# Minibinder variants against a MORN repeat protein

The target was a MORN repeat variant from Candidatus Izimaplasma bacterium HR2.

Target sequence: MKLKGIDLIGEYTIKYFDDYLEILDENNNRIYYENSYDYWTKREYDECNNEIYFENSDKYWFRKEFDKNNNQIYFEDSDRFWIKREFDKNNNEIYYENSRGIIIGNRPKEVKQYTVAELEKLLNQKIEIIAES

Starting minibinder: MEKEGIEFDEKDLKEIGEIEIGDYTVYVLYHEKKDKFLASIAKKGSPIPLAPAFSNLDRLRAFLNEEDFEEFFKFYKKVVEEYKKR

Folding the sequences together gives this model.
Amino acid sequence: MKLKGIDLIGEYTIKYFDDYLEILDENNNRIYYENSYDYWTKREYDECNNEIYFENSDKYWFRKEFDKNNNQIYFEDSDRFWIKREFDKNNNEIYYENSRGIIIGNRPKEVKQYTVAELEKLLNQKIEIIAES
Amino acid sequence: MEKEGIEFDEKDLKEIGEIEIGDYTVYVLYHEKKDKFLASIAKKGSPIPLAPAFSNLDRLRAFLNEEDFEEFFKFYKKVVEEYKKR
């Protein structure tokens, strides 16, 4: 099958409608749309079914990256707009920054962590870690 | 093509609609001088836009899932059609 915006590989389902078609992957994600007016979109998904890539017939595209909890931590599109986000362990957004200069929230300050051996080397002496009461 | 820069000053934009979707308030704006319809988005309850106003609605997908995007798009079309009848 020849489509205007995609070359198909793998398993897929095609749904036909009066003025458009849709193509779904094995997880029922829409990976392709095409209508009678030469407009199409295509999408890619990661293993968690997050949309990681979008492109349309007007040459607009974007891509996204996600963390282990499926929070969107990066976005970038074809107009040089990007977003960076950071989340805490409860999945609350704590930092937002974009390429247009908007910054909301603060990045957590890095806390340096040392092994006992590393700290002994830095201090040039033997140390003992004791519990606080 | 969106150009970077200050030419999209909010002073030149007229809000013609707004809708709350998910954790966001999404706005339909009109630029009278350029005769363009735009969108803007902020977190619900926040006065700070998350991005400069934009004409490419697909950029809303950086914030909205597919279901929420489609809900906004139905609202957008309605607002634009009603505004053009004035």

All structures and binding effects described here were computed, and none was measured.

Variant 1. R59L replaced an arginine in the binder's first helix that formed salt bridges with target D77 and D79 and lay against F81, near the like-charged R100. The modelled interaction became much weaker, and the starting design remained the incumbent. No reliable pose emerged. Leucine cannot pair with the aspartates, which probably contributed.

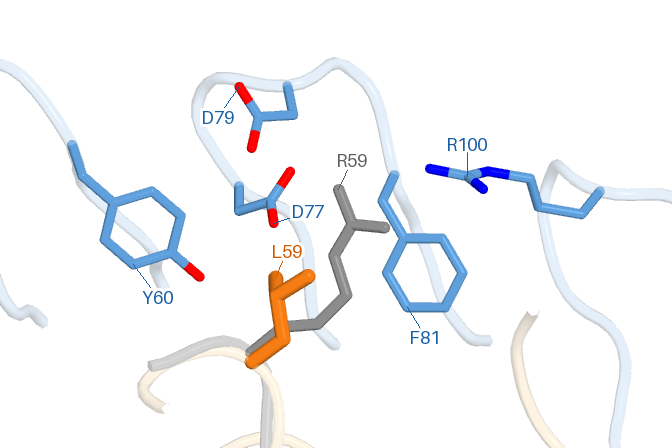
R59L near target D77, D79 and F81, with the old side chain gray, the new one orange and target residues blue. The close-ups each come from a single predicted structure, whose polar contacts are dashed; a bond that most other predictions lack is treated as absent in the text.

Variant 2. E2D changed a loop residue with no persistent target contact, while D58G removed a first-helix aspartate that rested on target F54 and Y60 and hydrogen-bonded to target N56. The pair was expected to enhance affinity and became the incumbent. D2 made no lasting contact, and G58 only grazed target Y60 and F62. Binder R59 gained a backbone hydrogen bond to target Y60, and binder R61 formed a salt bridge with E51 while nearing the like-charged K64. Removing a charge from an aromatic patch may have helped, but neither change was tested alone.

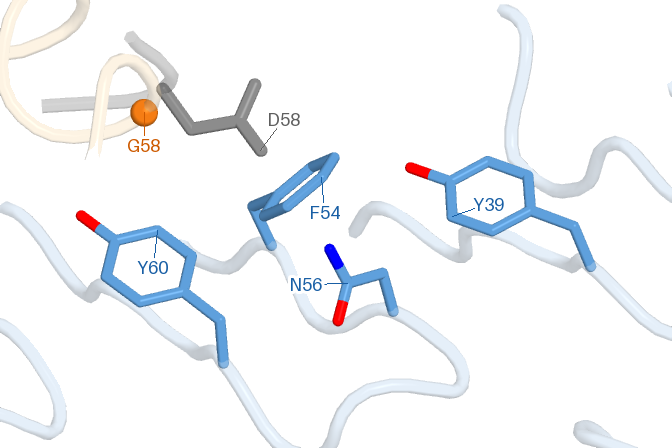
D58G beside target Y39, F54, N56 and Y60.

Variant 3. A51N altered a binder loop alanine that sat against target F81. It was far inferior by the score and was dropped. Asparagine still touched F81, so the contacts did not explain the loss; a larger, polar group may fit poorly against that ring.

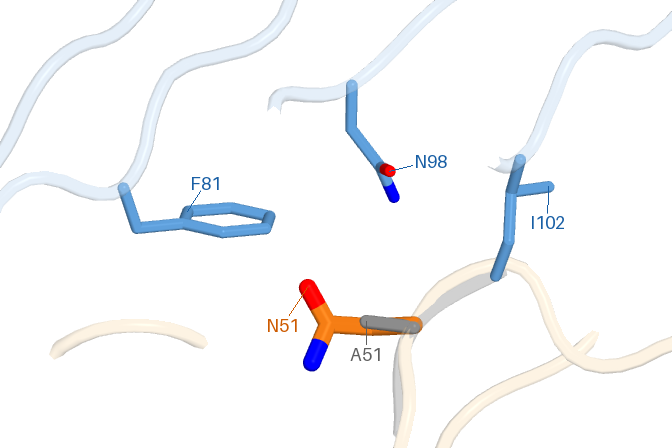
A51N with target F81, N98 and I102.

Variant 4. E7R changed a loop residue with no stable target contact. It came with L50M, at a loop leucine that leaned on target Y96 and made backbone hydrogen bonds to Y96 and N98. Predicted affinity fell, and the incumbent stayed. R7 found no regular partner, while M50 kept the leucine's contacts and also reached target I104. Either methionine's flexibility or the charge reversal at position 7 could have been responsible.

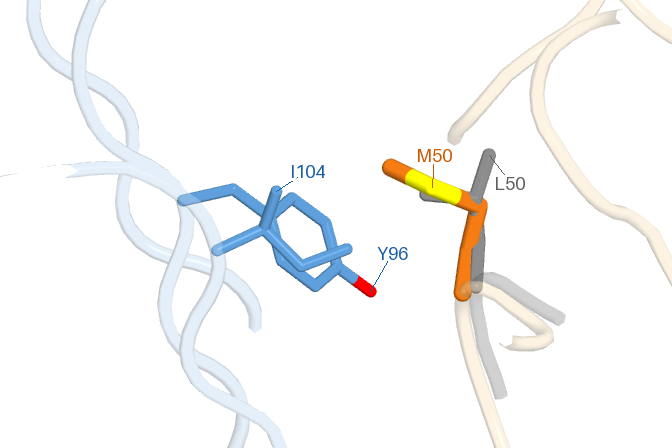
L50M next to target Y96 and I104.

Variant 5. L50W put tryptophan in place of the same leucine, which met target Y96 and N98. This was expected to reduce affinity sharply and was not kept. The complex could not be modelled with confidence. The bulky indole may have left the loop unable to make its backbone hydrogen bonds.

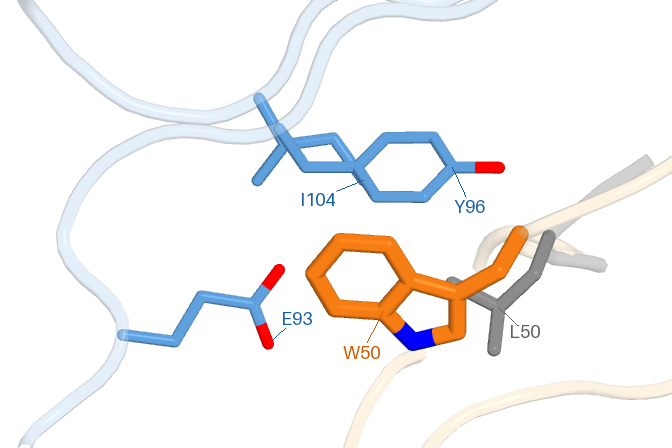
L50W with target E93, Y96 and I104.

Variant 6. F63Y added a hydroxyl to a first-helix ring that nestled against target I83 and Y96. The variant was inferior by the score and was set aside. Tyrosine kept both contacts and added a hydrogen bond to Y96. That bond may not have repaid the cost of taking the hydroxyl out of water.

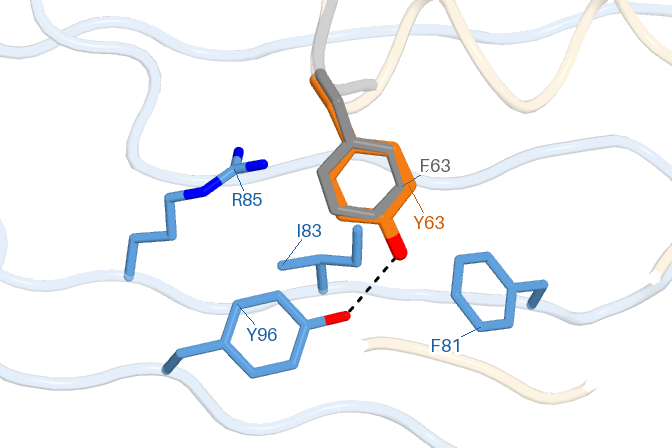
F63Y among target F81, I83, R85 and Y96.

Variant 7. N56Y replaced a binder loop asparagine that touched target Y60 and hydrogen-bonded to D79. R61L replaced a first-helix arginine that paired with target E51, lay on F62 and made a backbone hydrogen bond to K64, close to the positive charges of R43 and K64. The modelled interaction weakened greatly, so neither was retained. Y56 only brushed D79. L61 kept the F62 contact and backbone bond but lost the salt bridge, and binder R59 lost its bond to Y60. These polar losses probably outweighed any relief of repulsion, though the blame could not be divided.

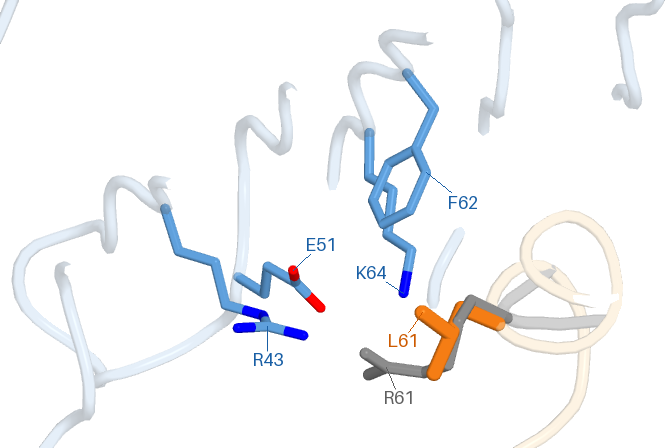
R61L with target R43, E51, F62 and K64.

Variant 8. N56Y, at the binder asparagine touching target Y60 and D79, was combined with R59E, at the arginine engaging target Y60, D77, D79 and F81. Together they were expected to reduce affinity and were discarded. Y56 lay on Y60 without the bond to D79. E59 touched Y60 and D77, placing a negative charge near both aspartates, while binder F54, A62 and F63 gained contact with target F81. Repulsion was a plausible cause, although N56Y may have contributed. The loss was smaller than with R59L, so charge alone did not explain position 59.

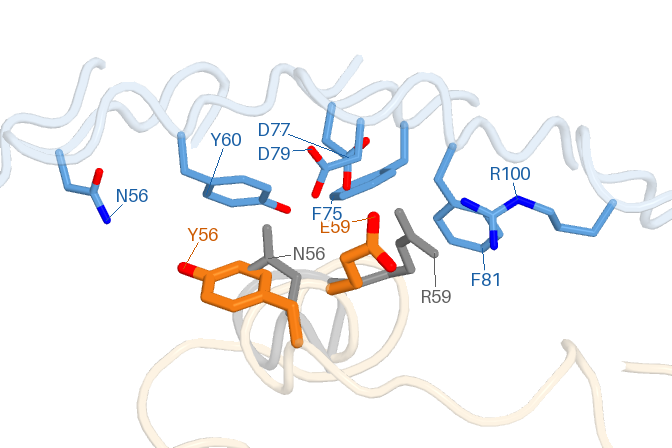
R59E and N56Y near target Y60, D77, D79 and F81.

Variant 9. G58W placed tryptophan where the binder's glycine had only skimmed target Y60 and F62. The modelled interaction grew stronger, making this the incumbent. W58 lay against target F54 and Y60, although binder R59 lost its backbone bond to Y60. The broad indole probably covered aromatic surface that glycine had left bare, and it may also have steadied the helix.

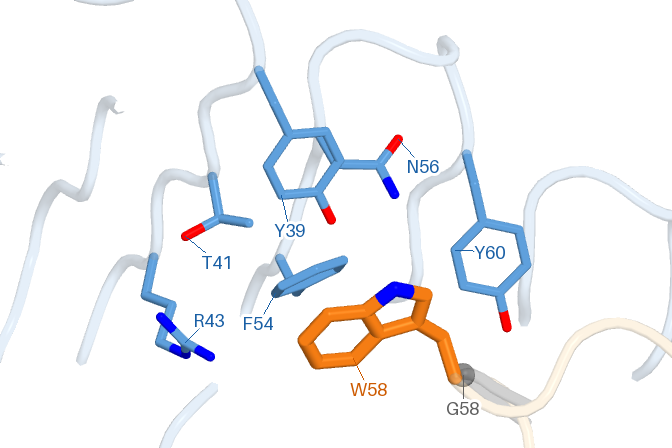
G58W with target Y39, F54, N56 and Y60.

Variant 10. A62F enlarged a first-helix alanine that touched target F75 and made a backbone hydrogen bond to R85. It proved far inferior by the score and was rejected. The new residue contacted target Q72, F75, I83 and R85, and its backbone bonded to Q72 instead of R85. Despite the wider contact, the ring may have kept the helix from seating closely.

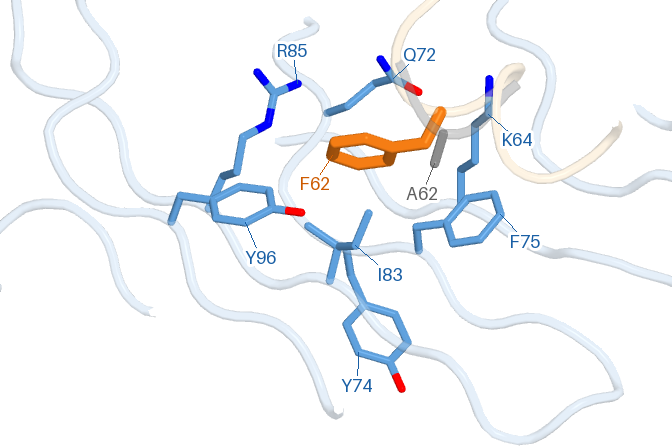
A62F among target Q72, F75, I83 and R85.

Variant 11. E4Q neutralized a loop glutamate that lay against target R100 in a salt bridge, and A62I replaced the alanine at target F75 and R85. Predicted affinity dropped steeply, leaving the incumbent in place. No dependable pose was found. Crowding by the branched isoleucine would agree with A62F, but losing the charge at position 4 could also have mattered.

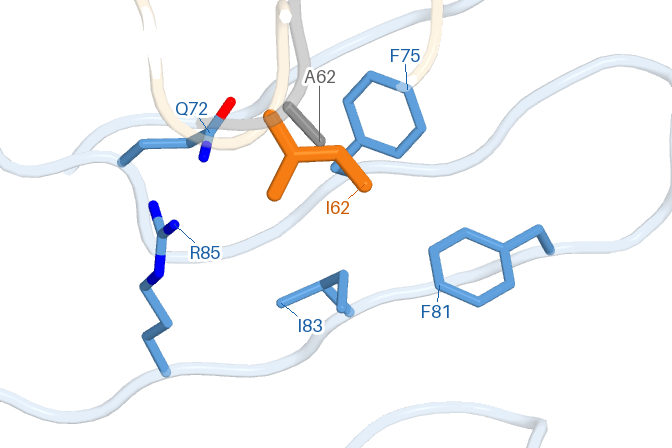
A62I with target Q72, F75, I83 and R85.

Variant 12. L50R introduced a charge at the binder leucine that rested on target Y96 and bonded through its backbone to Y96 and N98. The modelled interaction was far weaker, and the change was dropped. R50 held no consistent contact. Binder I48 now met target Y96 and I104, and binder P49 met I102. Meanwhile binder K43 lost its salt bridge to target E93, and binder A51 and F63 left target F81 and Y96, respectively. The hydrophobic site apparently could not accommodate arginine, and the interface shifted.

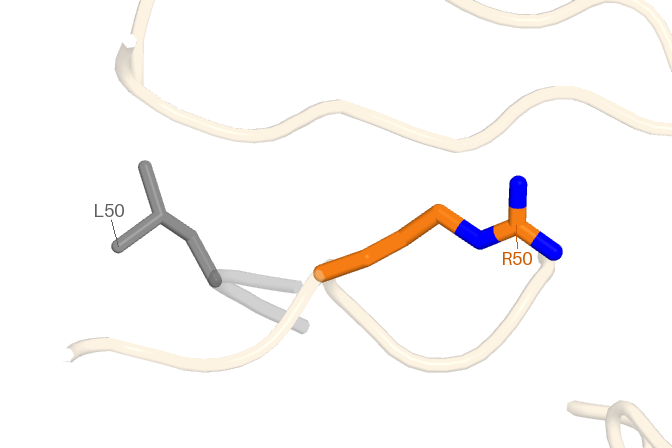
L50R, with the previous binder superimposed on the new pose.

Variant 13. P52E replaced a loop proline lying against target R100. Predicted affinity was essentially unchanged, and the incumbent was kept. E52 formed a salt bridge with R100, while binder R59 regained its backbone bond to Y60 and was no longer near R100. These gains may have been offset by losing proline's rigidity.

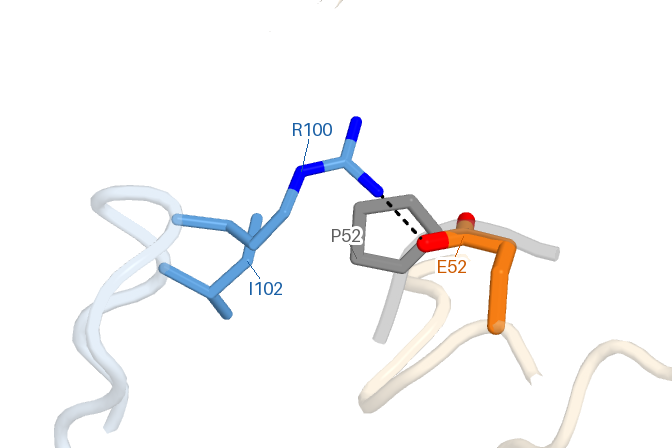
P52E beside target R100 and I102.

Variant 14. W58D restored the original aspartate in place of the tryptophan on target F54 and Y60. It was expected to reduce affinity, so tryptophan stayed. D58 touched both rings and hydrogen-bonded to target Y39 and N56. Binder R61 gained contact with target F54, moved away from K64 and lost its salt bridge to E51. As in variants 2 and 9, the patch seemed to prefer an uncharged partner, even over one offering hydrogen bonds.

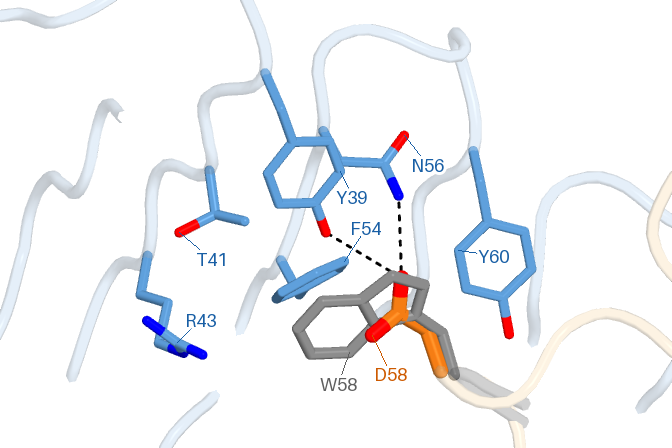
W58D with target Y39, F54, N56 and Y60.

Variant 15. F63Y, at the ring against target I83 and Y96, was paired with E70V, at a second-helix glutamate that only grazed target R30. The result was level with the incumbent by the score and was not adopted. Y63 again kept its packing and hydrogen-bonded to Y96, while V70 had no lasting contact. The difference from variant 6 could reflect E70V or the changed background; in neither case did the hydroxyl bring an evident benefit.

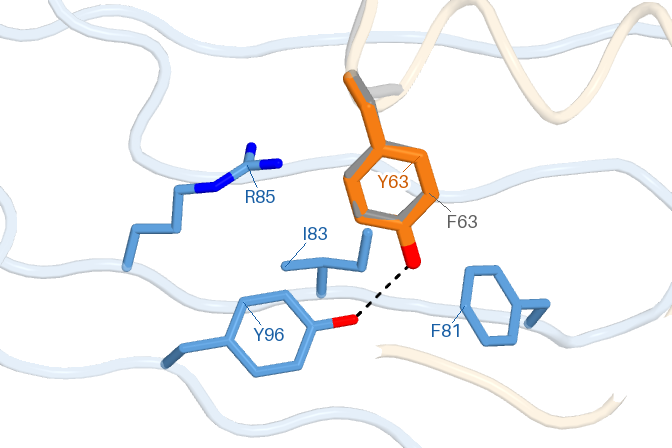
F63Y with target F81, I83, R85 and Y96.

Variant 16. E70N alone changed the binder glutamate that lightly touched target R30. The modelled interaction held about steady, and the incumbent stood. N70 made no persistent contact, suggesting that this peripheral charge contributed little.

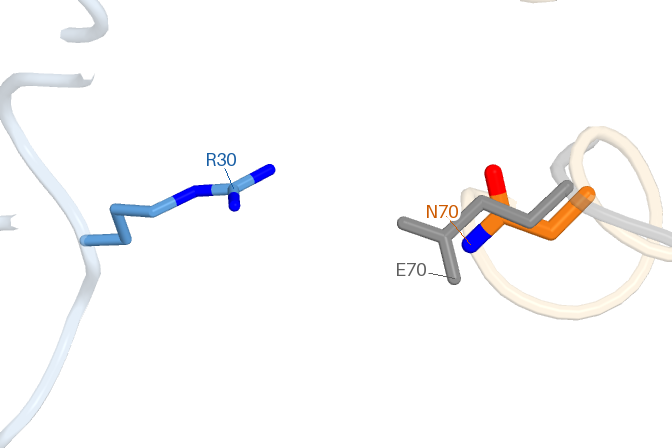
E70N near target R30.

Variant 17. P49F replaced a loop proline in marginal contact with target I102. No appreciable shift in affinity was predicted, and the change was not carried forward. Phenylalanine also only brushed I102, so its extra surface probably went unused.

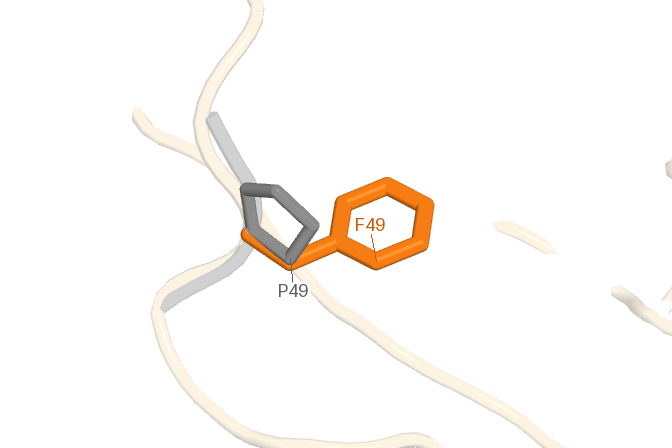
P49F in the binder loop.

The best design overall was variant 9, which carried E2D and D58W relative to the start. It was expected to have higher affinity than the starting design, and its interface was modelled with confidence.

Final sequence: MDKEGIEFDEKDLKEIGEIEIGDYTVYVLYHEKKDKFLASIAKKGSPIPLAPAFSNLWRLRAFLNEEDFEEFFKFYKKVVEEYKKR

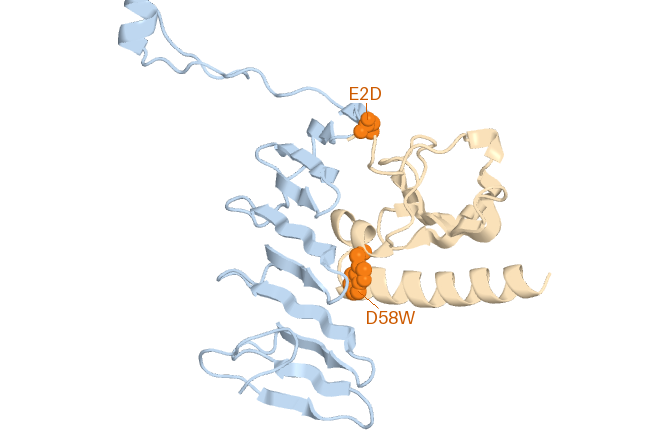
The final complex, with the target pale blue, the binder pale orange and the side chains that differ from the start as orange spheres.

The predictions favored a binder that covered the aromatic face of the target's strands with side chains sized to each site. Position 58 did best with a large aromatic on target F54 and Y60. Leucine suited position 50, with its backbone bonded to target Y96 and N98, and phenylalanine suited position 63, against target I83 and Y96. Positions 51 and 62, facing target F81 and F75, favored the small alanine.

Around this core, the predictions favored keeping binder R59 beside target D77 and D79. Binder N56 and R61 also appeared worth keeping, though they were changed only in combinations. The best design had further salt bridges from binder E4 to target R100, K43 to target E93, and E66 to target R30 and R43, none tested in isolation. Binder positions 49, 52 and 70 tolerated the substitutions tried.

The predictions argued against tryptophan or arginine at 50, asparagine at 51, aspartate at 58, loss of the positive charge at 59 and bulk at 62. An added hydrogen bond or a wider contact was not in itself enough to improve the modelled interaction.